The binder covered a patch of the peptidase C39-like domain-containing protein from an Erysipelotrichaceae bacterium, where a short helical stretch, a glycine-rich loop and neighbouring strands come together. Nothing was measured at the bench: every structure and outcome here was computed.

Target sequence: MNQNMTLKNIDYLKIEDSSLYGCDQLWYGKPWQRLSGCGPTCASMMVLYQTDPKRAPKTKEEAISVMNVIWTYVTPGFGGINRLDRFYNGLSKYFTSLNLPYTKHNLEVSKLVEHRPSLSEVSEFIQSGLLEDSPIAFLNLNNGKVHNLEAYHWVLIVGIDVEGPDHVLVHILDGGERLIIDLALWLETTTSSGGFIYYTFISP

Starting binder: SRRERRREAAKRAVAAYEKDPDNPKLREFLRRNMGGRVSAVTAAELAEVLEDHLDDPDFDQDYDELRELA

In silico complex, binder last:
Amino acid sequence: MNQNMTLKNIDYLKIEDSSLYGCDQLWYGKPWQRLSGCGPTCASMMVLYQTDPKRAPKTKEEAISVMNVIWTYVTPGFGGINRLDRFYNGLSKYFTSLNLPYTKHNLEVSKLVEHRPSLSEVSEFIQSGLLEDSPIAFLNLNNGKVHNLEAYHWVLIVGIDVEGPDHVLVHILDGGERLIIDLALWLETTTSSGGFIYYTFISP
Amino acid sequence: SRRERRREAAKRAVAAYEKDPDNPKLREFLRRNMGGRVSAVTAAELAEVLEDHLDDPDFDQDYDELRELA
């Protein structure tokens, strides 16, 4: 059974006066930030989508302002943000600093094949996030056979197409671009670890 | 000193990168540490990054690995 789910308002992440969606780590001012910044960049898109009161497209300057703030919470060291906890510990501190009651959801994909979640478990996790209108941060430390996905990289999942039990595609934002990648193929062929994170917020 | 050892490792790595930007060991090191934007790295940018981290204890392993690569 085919299922298509997307964020309700992807245009909140559109960059005004451009064809771009989401943030690009190359917008950071320092070379280390540009080289290592995919984690804080991905986290910034989540912040812009879920918490920015301007429910509308962003100027590039507005996006960069958020990126600079989030850098101080989700700060790359050696290896970049190469574990889920380095991402969510930092981003959770940011939400706590704003007194935003949140629930963090994460799903680890182990380097050890026998400990990995199934495709259906991964697909259901992503669908649960999208059902709550939450984008999902995705870390992959090896792209497997998915040639249009960069290895050692964070991207933001903004949609999913379930085309069969072994055919699952996700729509991602990466470097200001909207792409479709083969999630089933990634999970089958990746040789390292990764995972997924999303946040939901409870109204006071 | 640690700072001096790191500076020497950095100089050799930058020089190697300038001679062969396609050096597979250096490109894999940068890819592994830079999140997939390796193609945007110039020799000058690599030099700046390495200079900025000379005193950062969190980067001990980075410089040890760089010394082995160069």

The starting minibinder, 70 residues long, could not be placed on the target with any confidence.

## Design 1

The predicted binding call for the binder's Val49 to Ile and Asp62 to Ser was a gain. A credible complex emerged, with Ile49, in helix 3, resting against target Pro31 and Trp32, and loop residue Ser62 grazing target Phe78. Isoleucine's extra carbon may fill out that nonpolar contact, though neither mutation was tried alone. This became the running best.

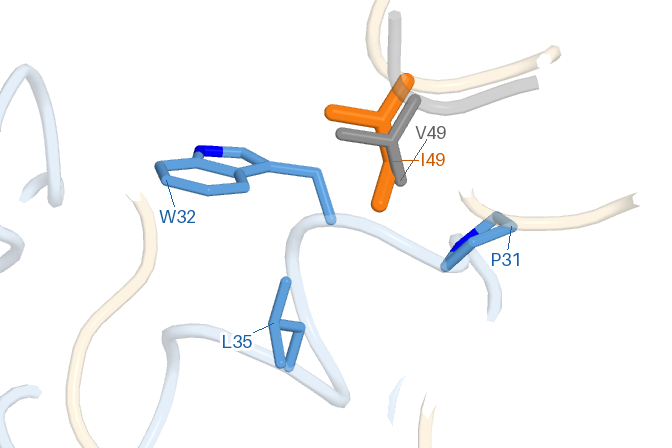
Val49 to Ile beside target Pro31, Trp32 and Leu35, with the old side chain gray, the new one orange and the target's residues blue. Only one of the repeated predictions is pictured each time, with dashes for its possible hydrogen bonds; the text follows the consensus of the predictions, so the two can differ.

## Design 2

Under Ile49 to Met, predicted binding was much worse. Isoleucine had sat against target Pro31 and Trp32; with methionine there was no reliable placement at all. A longer, floppier chain probably suited those rings less well than a compact, branched one.

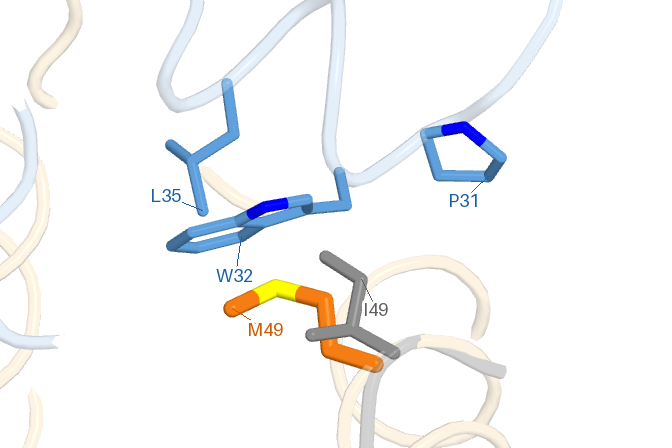
Ile49 to Met, laid onto the earlier pose, near target Pro31, Trp32 and Leu35.

## Design 3

Arg31 to Asn with Ile49 to Trp gave a far worse predicted binder. Arg31, in helix 2, had leaned on target Tyr152, and Ile49 on target Pro31 and Trp32, but now the docking was uncertain. The indole may have been too bulky, although the asparagine could also have contributed.

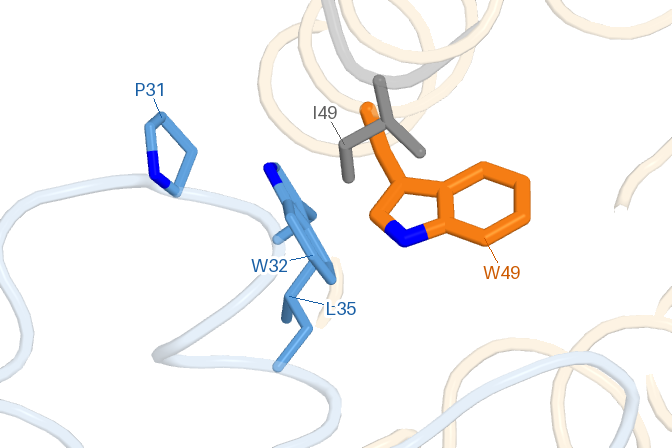
Ile49 to Trp near target Pro31, Trp32 and Leu35.

## Design 4

With Met34 to Trp and Glu48 to Leu, the binder was expected to bind less avidly. Met34, in helix 2, had nestled against target Trp32 and Leu35, while Glu48, in helix 3, met target Pro31. No trustworthy complex remained to show which mutation mattered.

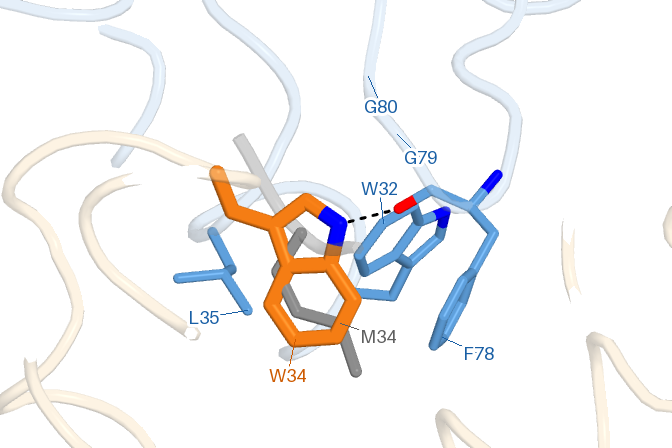
Met34 to Trp among target Trp32, Leu35, Phe78, Gly79 and Gly80.

## Design 5

The computed call for Arg37 to Gly and Phe59 to Arg was a loss. Both are loop positions: Arg37 had lain against target Gln25 and formed a salt bridge with target Glu150, and Phe59 had touched target Trp32 and Gly77. Giving up a charge pair and an aromatic contact together plausibly explains why the binder no longer settled anywhere convincingly.

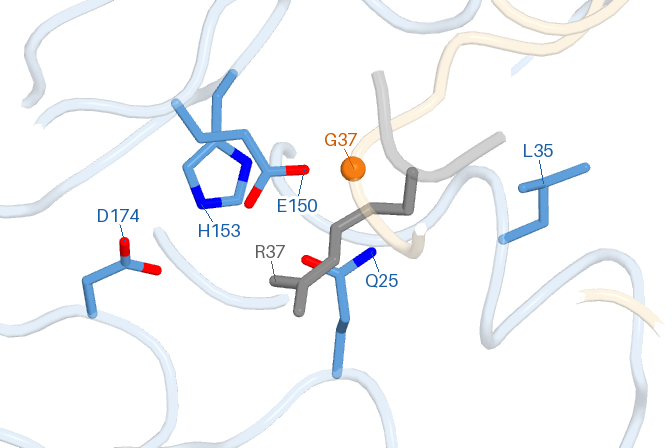
Arg37 to Gly near target Gln25, Glu150, His153 and Asp174.

## Design 6

Under Asn33 to Gly and Glu45 to Gln, modelled binding was worse. Asn33 had touched target Phe78 and made a backbone hydrogen bond to target Gly79; Glu45, in helix 3, had met target Pro31 and paired with target Arg34. The placement became unreliable, perhaps because glycine loosened helix 2, or because neutral glutamine cannot form the salt bridge.

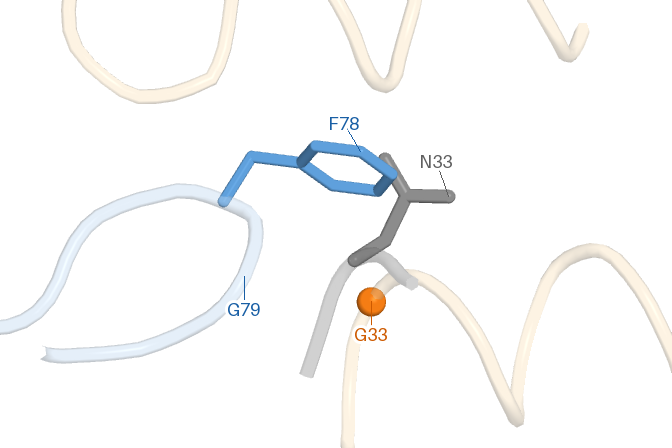
Asn33 to Gly beside target Phe78 and Gly79.

## Design 7

Gly35 to Leu made a better predicted binder. The glycine, in the loop after helix 2, had only skimmed target Gly79 and Tyr152, whereas leucine reached target Cys38, Asn82 and Tyr152, apparently filling vacant space. Binder His53 and Asp56 also closed onto target Phe78, though Asn33 lost that contact and its hydrogen bond. Leu35 joined the running best.

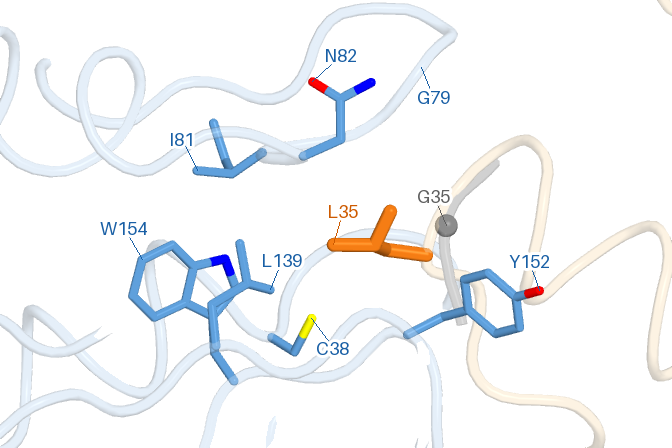
Gly35 to Leu among target Cys38, Ile81, Asn82, Leu139 and Tyr152.

## Design 8

With Arg32 to Tyr and Asn33 to Glu, the model suggested less avid binding. Arg32 had lain along target Tyr152, which the new tyrosine scarcely reached. The binder shifted, and position 33 moved from the fringe of target Phe78 and Gly79 to faint contacts around target Tyr152 and His153. Binder Leu35 came away from target Asn82 and Tyr152, a likely part of the cost.

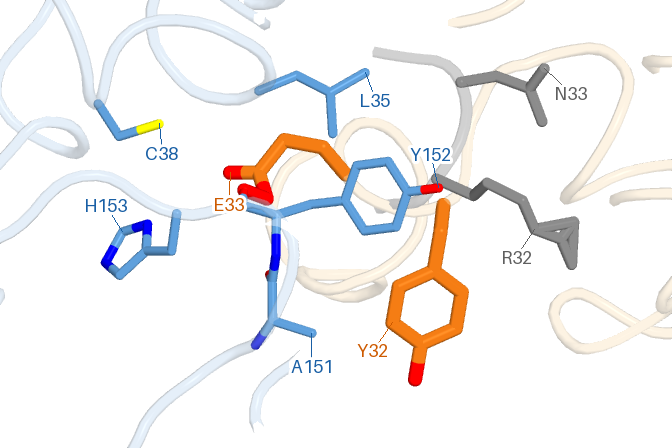
Arg32 to Tyr and Asn33 to Glu near target Leu35, Cys38, Tyr152 and His153.

## Design 9

The predicted call for Arg31 to Ser was essentially no change. Serine gave up the arginine's salt bridge to target Glu150 but still touched target Tyr152, so that charge pair seemed dispensable. The running best kept its arginine.

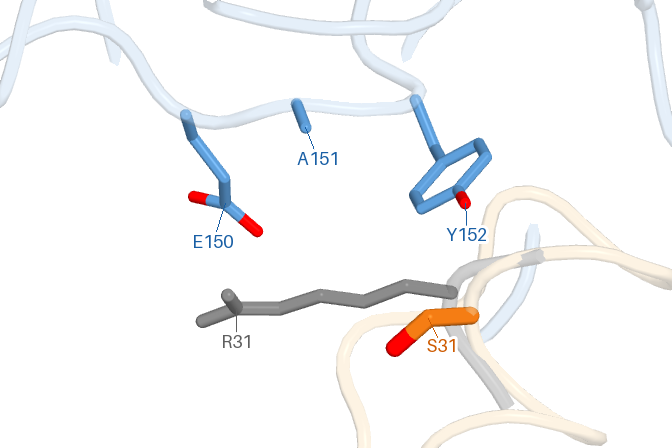
Arg31 to Ser beside target Glu150, Ala151 and Tyr152.

## Design 10

Under Arg31 to Ser and Gln61 to Phe, predicted binding was much better. Ser31 lost the bridge to target Glu150 and only brushed target Tyr152. Loop residue Gln61 had made no lasting contact, but phenylalanine settled against target Phe78, and binder Leu35 now reached target Leu139. Since the serine alone had been neutral, the new aromatic pairing probably drove the gain. Both mutations entered the running best.

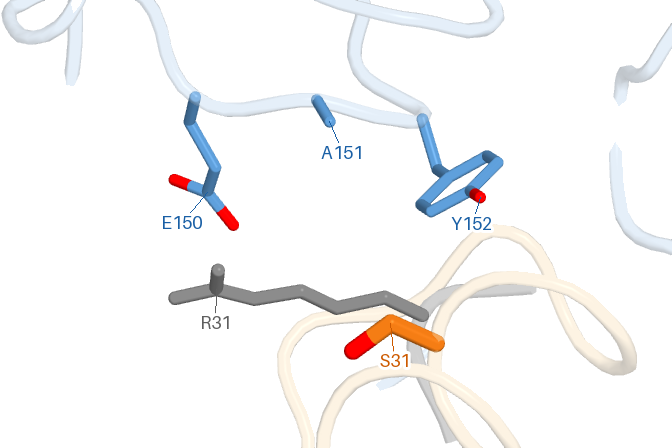
Arg31 to Ser next to target Glu150, Ala151 and Tyr152.

## Design 11

Val38 to Ala with Leu46 to Val produced a far worse predicted binder. Both had been at the edge of target Leu35; Ala38 stayed there and Val46 withdrew. Such marginal contacts hardly explain the drop. The smaller side chains may have undermined the binder's own packing, since its Met34 and Leu50 also left target Phe78.

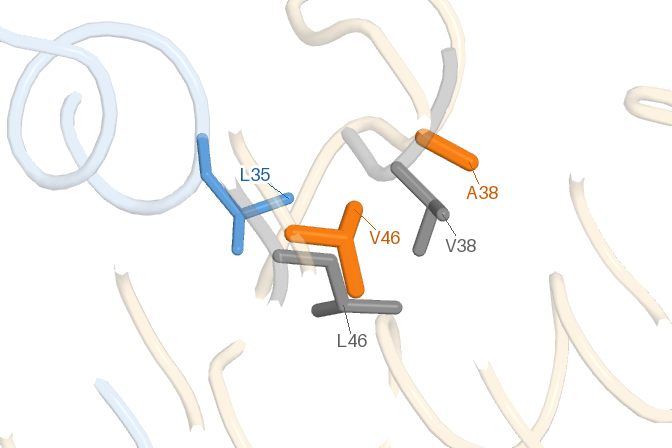
Val38 to Ala and Leu46 to Val near target Leu35.

## Design 12

With Ser31 to Trp, the binder was predicted to bind far less avidly. Tryptophan made fuller contact with target Tyr152 than serine had, but binder Met34 lost target Trp32 and binder Leu35 lost target Leu139. A broad, rigid ring, unlike serine or flexible arginine, may have levered these residues out of place.

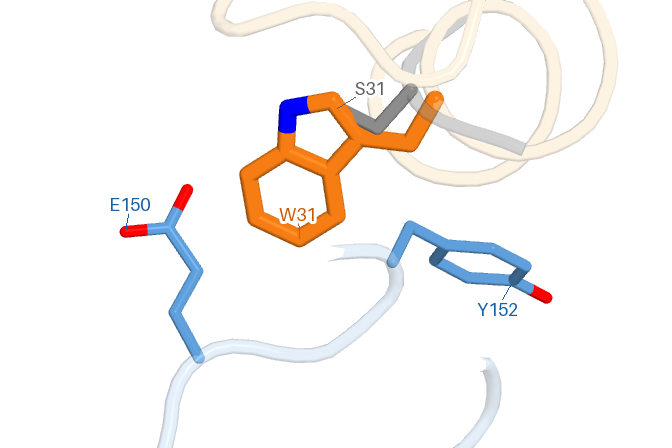
Ser31 to Trp beside target Glu150 and Tyr152.

## Design 13

The computed call for Met34 to Leu and Val41 to Leu was a large loss. Leu34 kept methionine's partners, target Trp32, Leu35 and Phe78, while Leu41, in the loop, held target Leu35 but lost target Pro31. Binder Leu35 again slipped off target Leu139. Either altered shape could have disturbed a close fit.

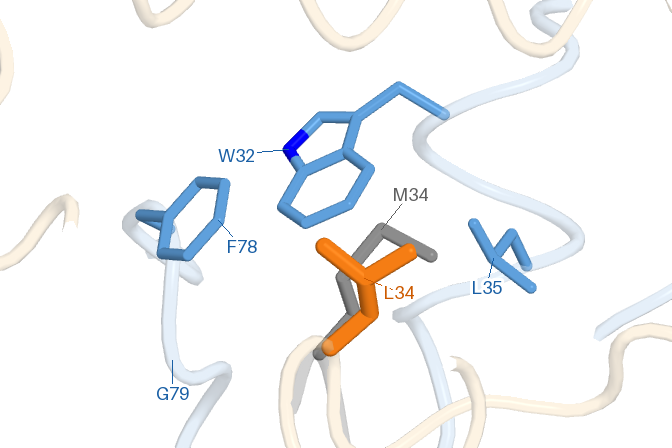
Met34 to Leu among target Trp32, Leu35, Phe78 and Gly79.

## Design 14

Under Glu28 to Arg and Asp56 to Ile, modelled binding was much worse. Glu28, in helix 2, had hydrogen-bonded to target Tyr152, which arginine did not engage. Ile56, in the loop, still touched target Phe78 but could not reproduce aspartate's hydrogen bond to its backbone. Binder Met34 also left its hydrophobic partners, suggesting that one or both polar links had held the binder in register.

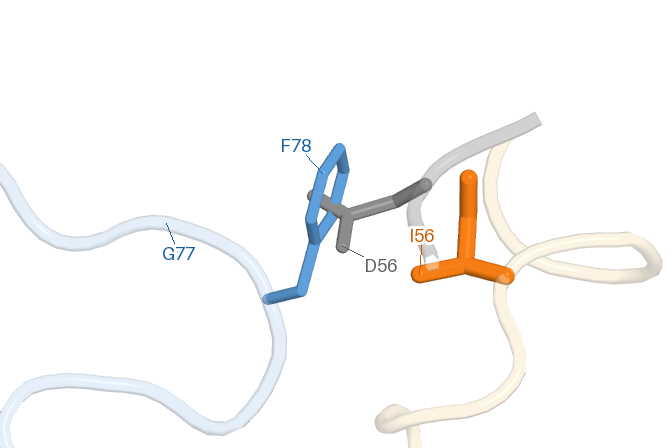
Asp56 to Ile beside target Gly77 and Phe78.

## Design 15

Arg32 to Tyr, this time alone, gave a far worse predicted binder. Arginine had rested on target Tyr152; tyrosine abandoned it and merely grazed target Gly79. As in design 8, a stiff ring seemed a poor substitute for a long, positively charged chain that can lie across an aromatic face.

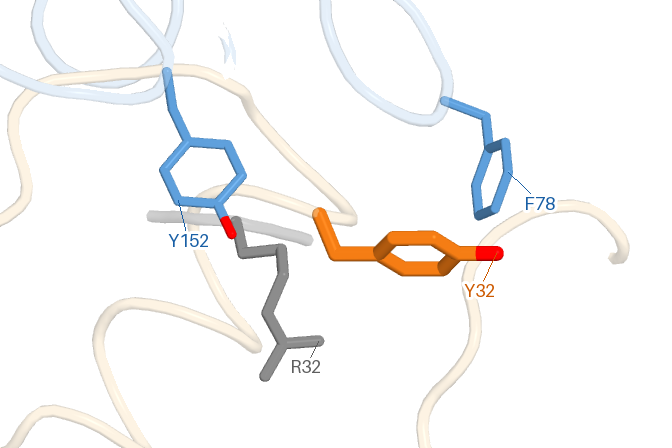
Arg32 to Tyr near target Phe78 and Tyr152.

## Design 16

With Leu35 to Thr and Phe61 to Ala, far less avid binding was expected. Binder Leu35 had fitted among target Ile81, Asn82, Leu139 and Tyr152, and Phe61 against target Phe78. Shortening both left no dependable complex, consistent with the earlier gains at these positions, though their shares cannot be separated.

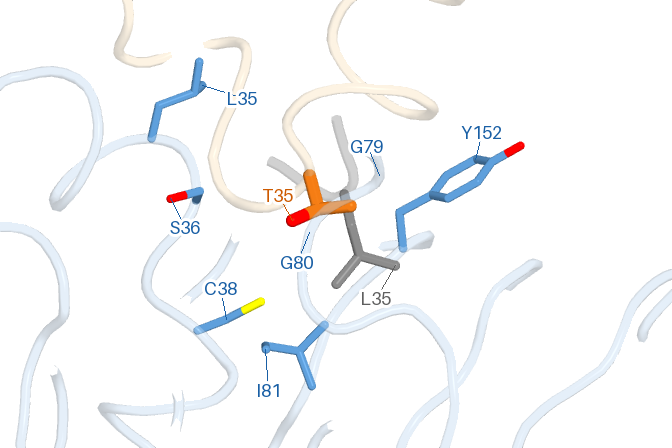
Leu35 to Thr near target Cys38, Gly80, Ile81 and Tyr152.

## Design 17

The predicted call for Met34 to Ile was a large loss. Isoleucine retained target Trp32, Leu35 and Phe78 and even added a backbone hydrogen bond to target Gly80. However, binder Leu35 lost target Leu139, and binder Val41 lost target Leu35. Methionine's slender, unbranched chain probably fitted here without displacing its neighbours.

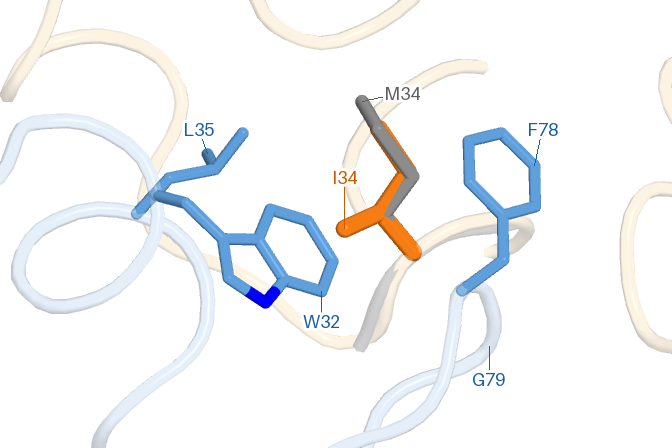
Met34 to Ile among target Trp32, Leu35, Phe78 and Gly79.

## What the predictions favor

The best overall was design 10, carrying Arg31 to Ser, Gly35 to Leu, Val49 to Ile, Gln61 to Phe and Asp62 to Ser. It had a confidently modelled interface and far better predicted binding than the start.

Final binder: SRRERRREAAKRAVAAYEKDPDNPKLREFLSRNMLGRVSAVTAAELAEILEDHLDDPDFDFSYDELRELA

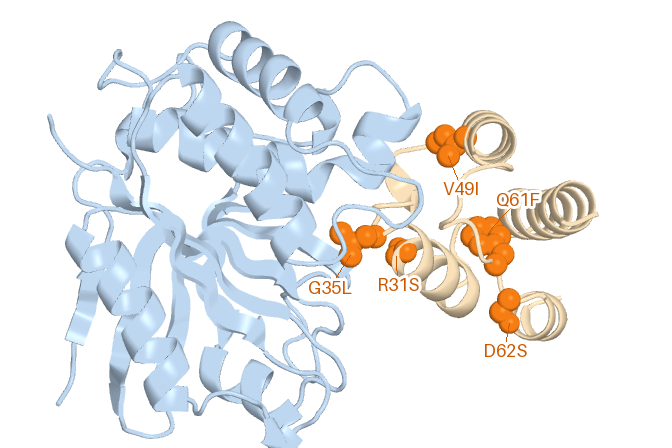
The final complex, with the target pale blue, the binder pale orange and the side chains that differ from the start as orange spheres.

The predictions favored well-fitted hydrophobic side chains on the binder: leucine at 35 among target Ile81, Asn82, Leu139 and Tyr152; methionine at 34 against target Trp32, Leu35 and Phe78; and isoleucine at 49 on target Pro31 and Trp32. Phenylalanine at 61 joined binder Leu50, His53 and Phe59 around target Phe78.

Polar residues framed these contacts. Binder Arg32 and Glu28 held target Tyr152, and Asp56 bonded to the backbone of target Phe78. Binder Arg37 paired with target Glu150 and Asp174, Glu45 with target Arg34, and Asp58 with target Arg86. Of these, only Arg32 was mutated alone, so the case for keeping the others is less direct.

The predictions argued against tryptophan at binder position 31, tyrosine at 32, branched or bulky replacements at 34, and methionine or probably tryptophan at 49. They also disfavored trimming 38 and 46 together. An added contact was no guarantee of improvement, particularly when it came with binder Leu35 pulling away from target Leu139.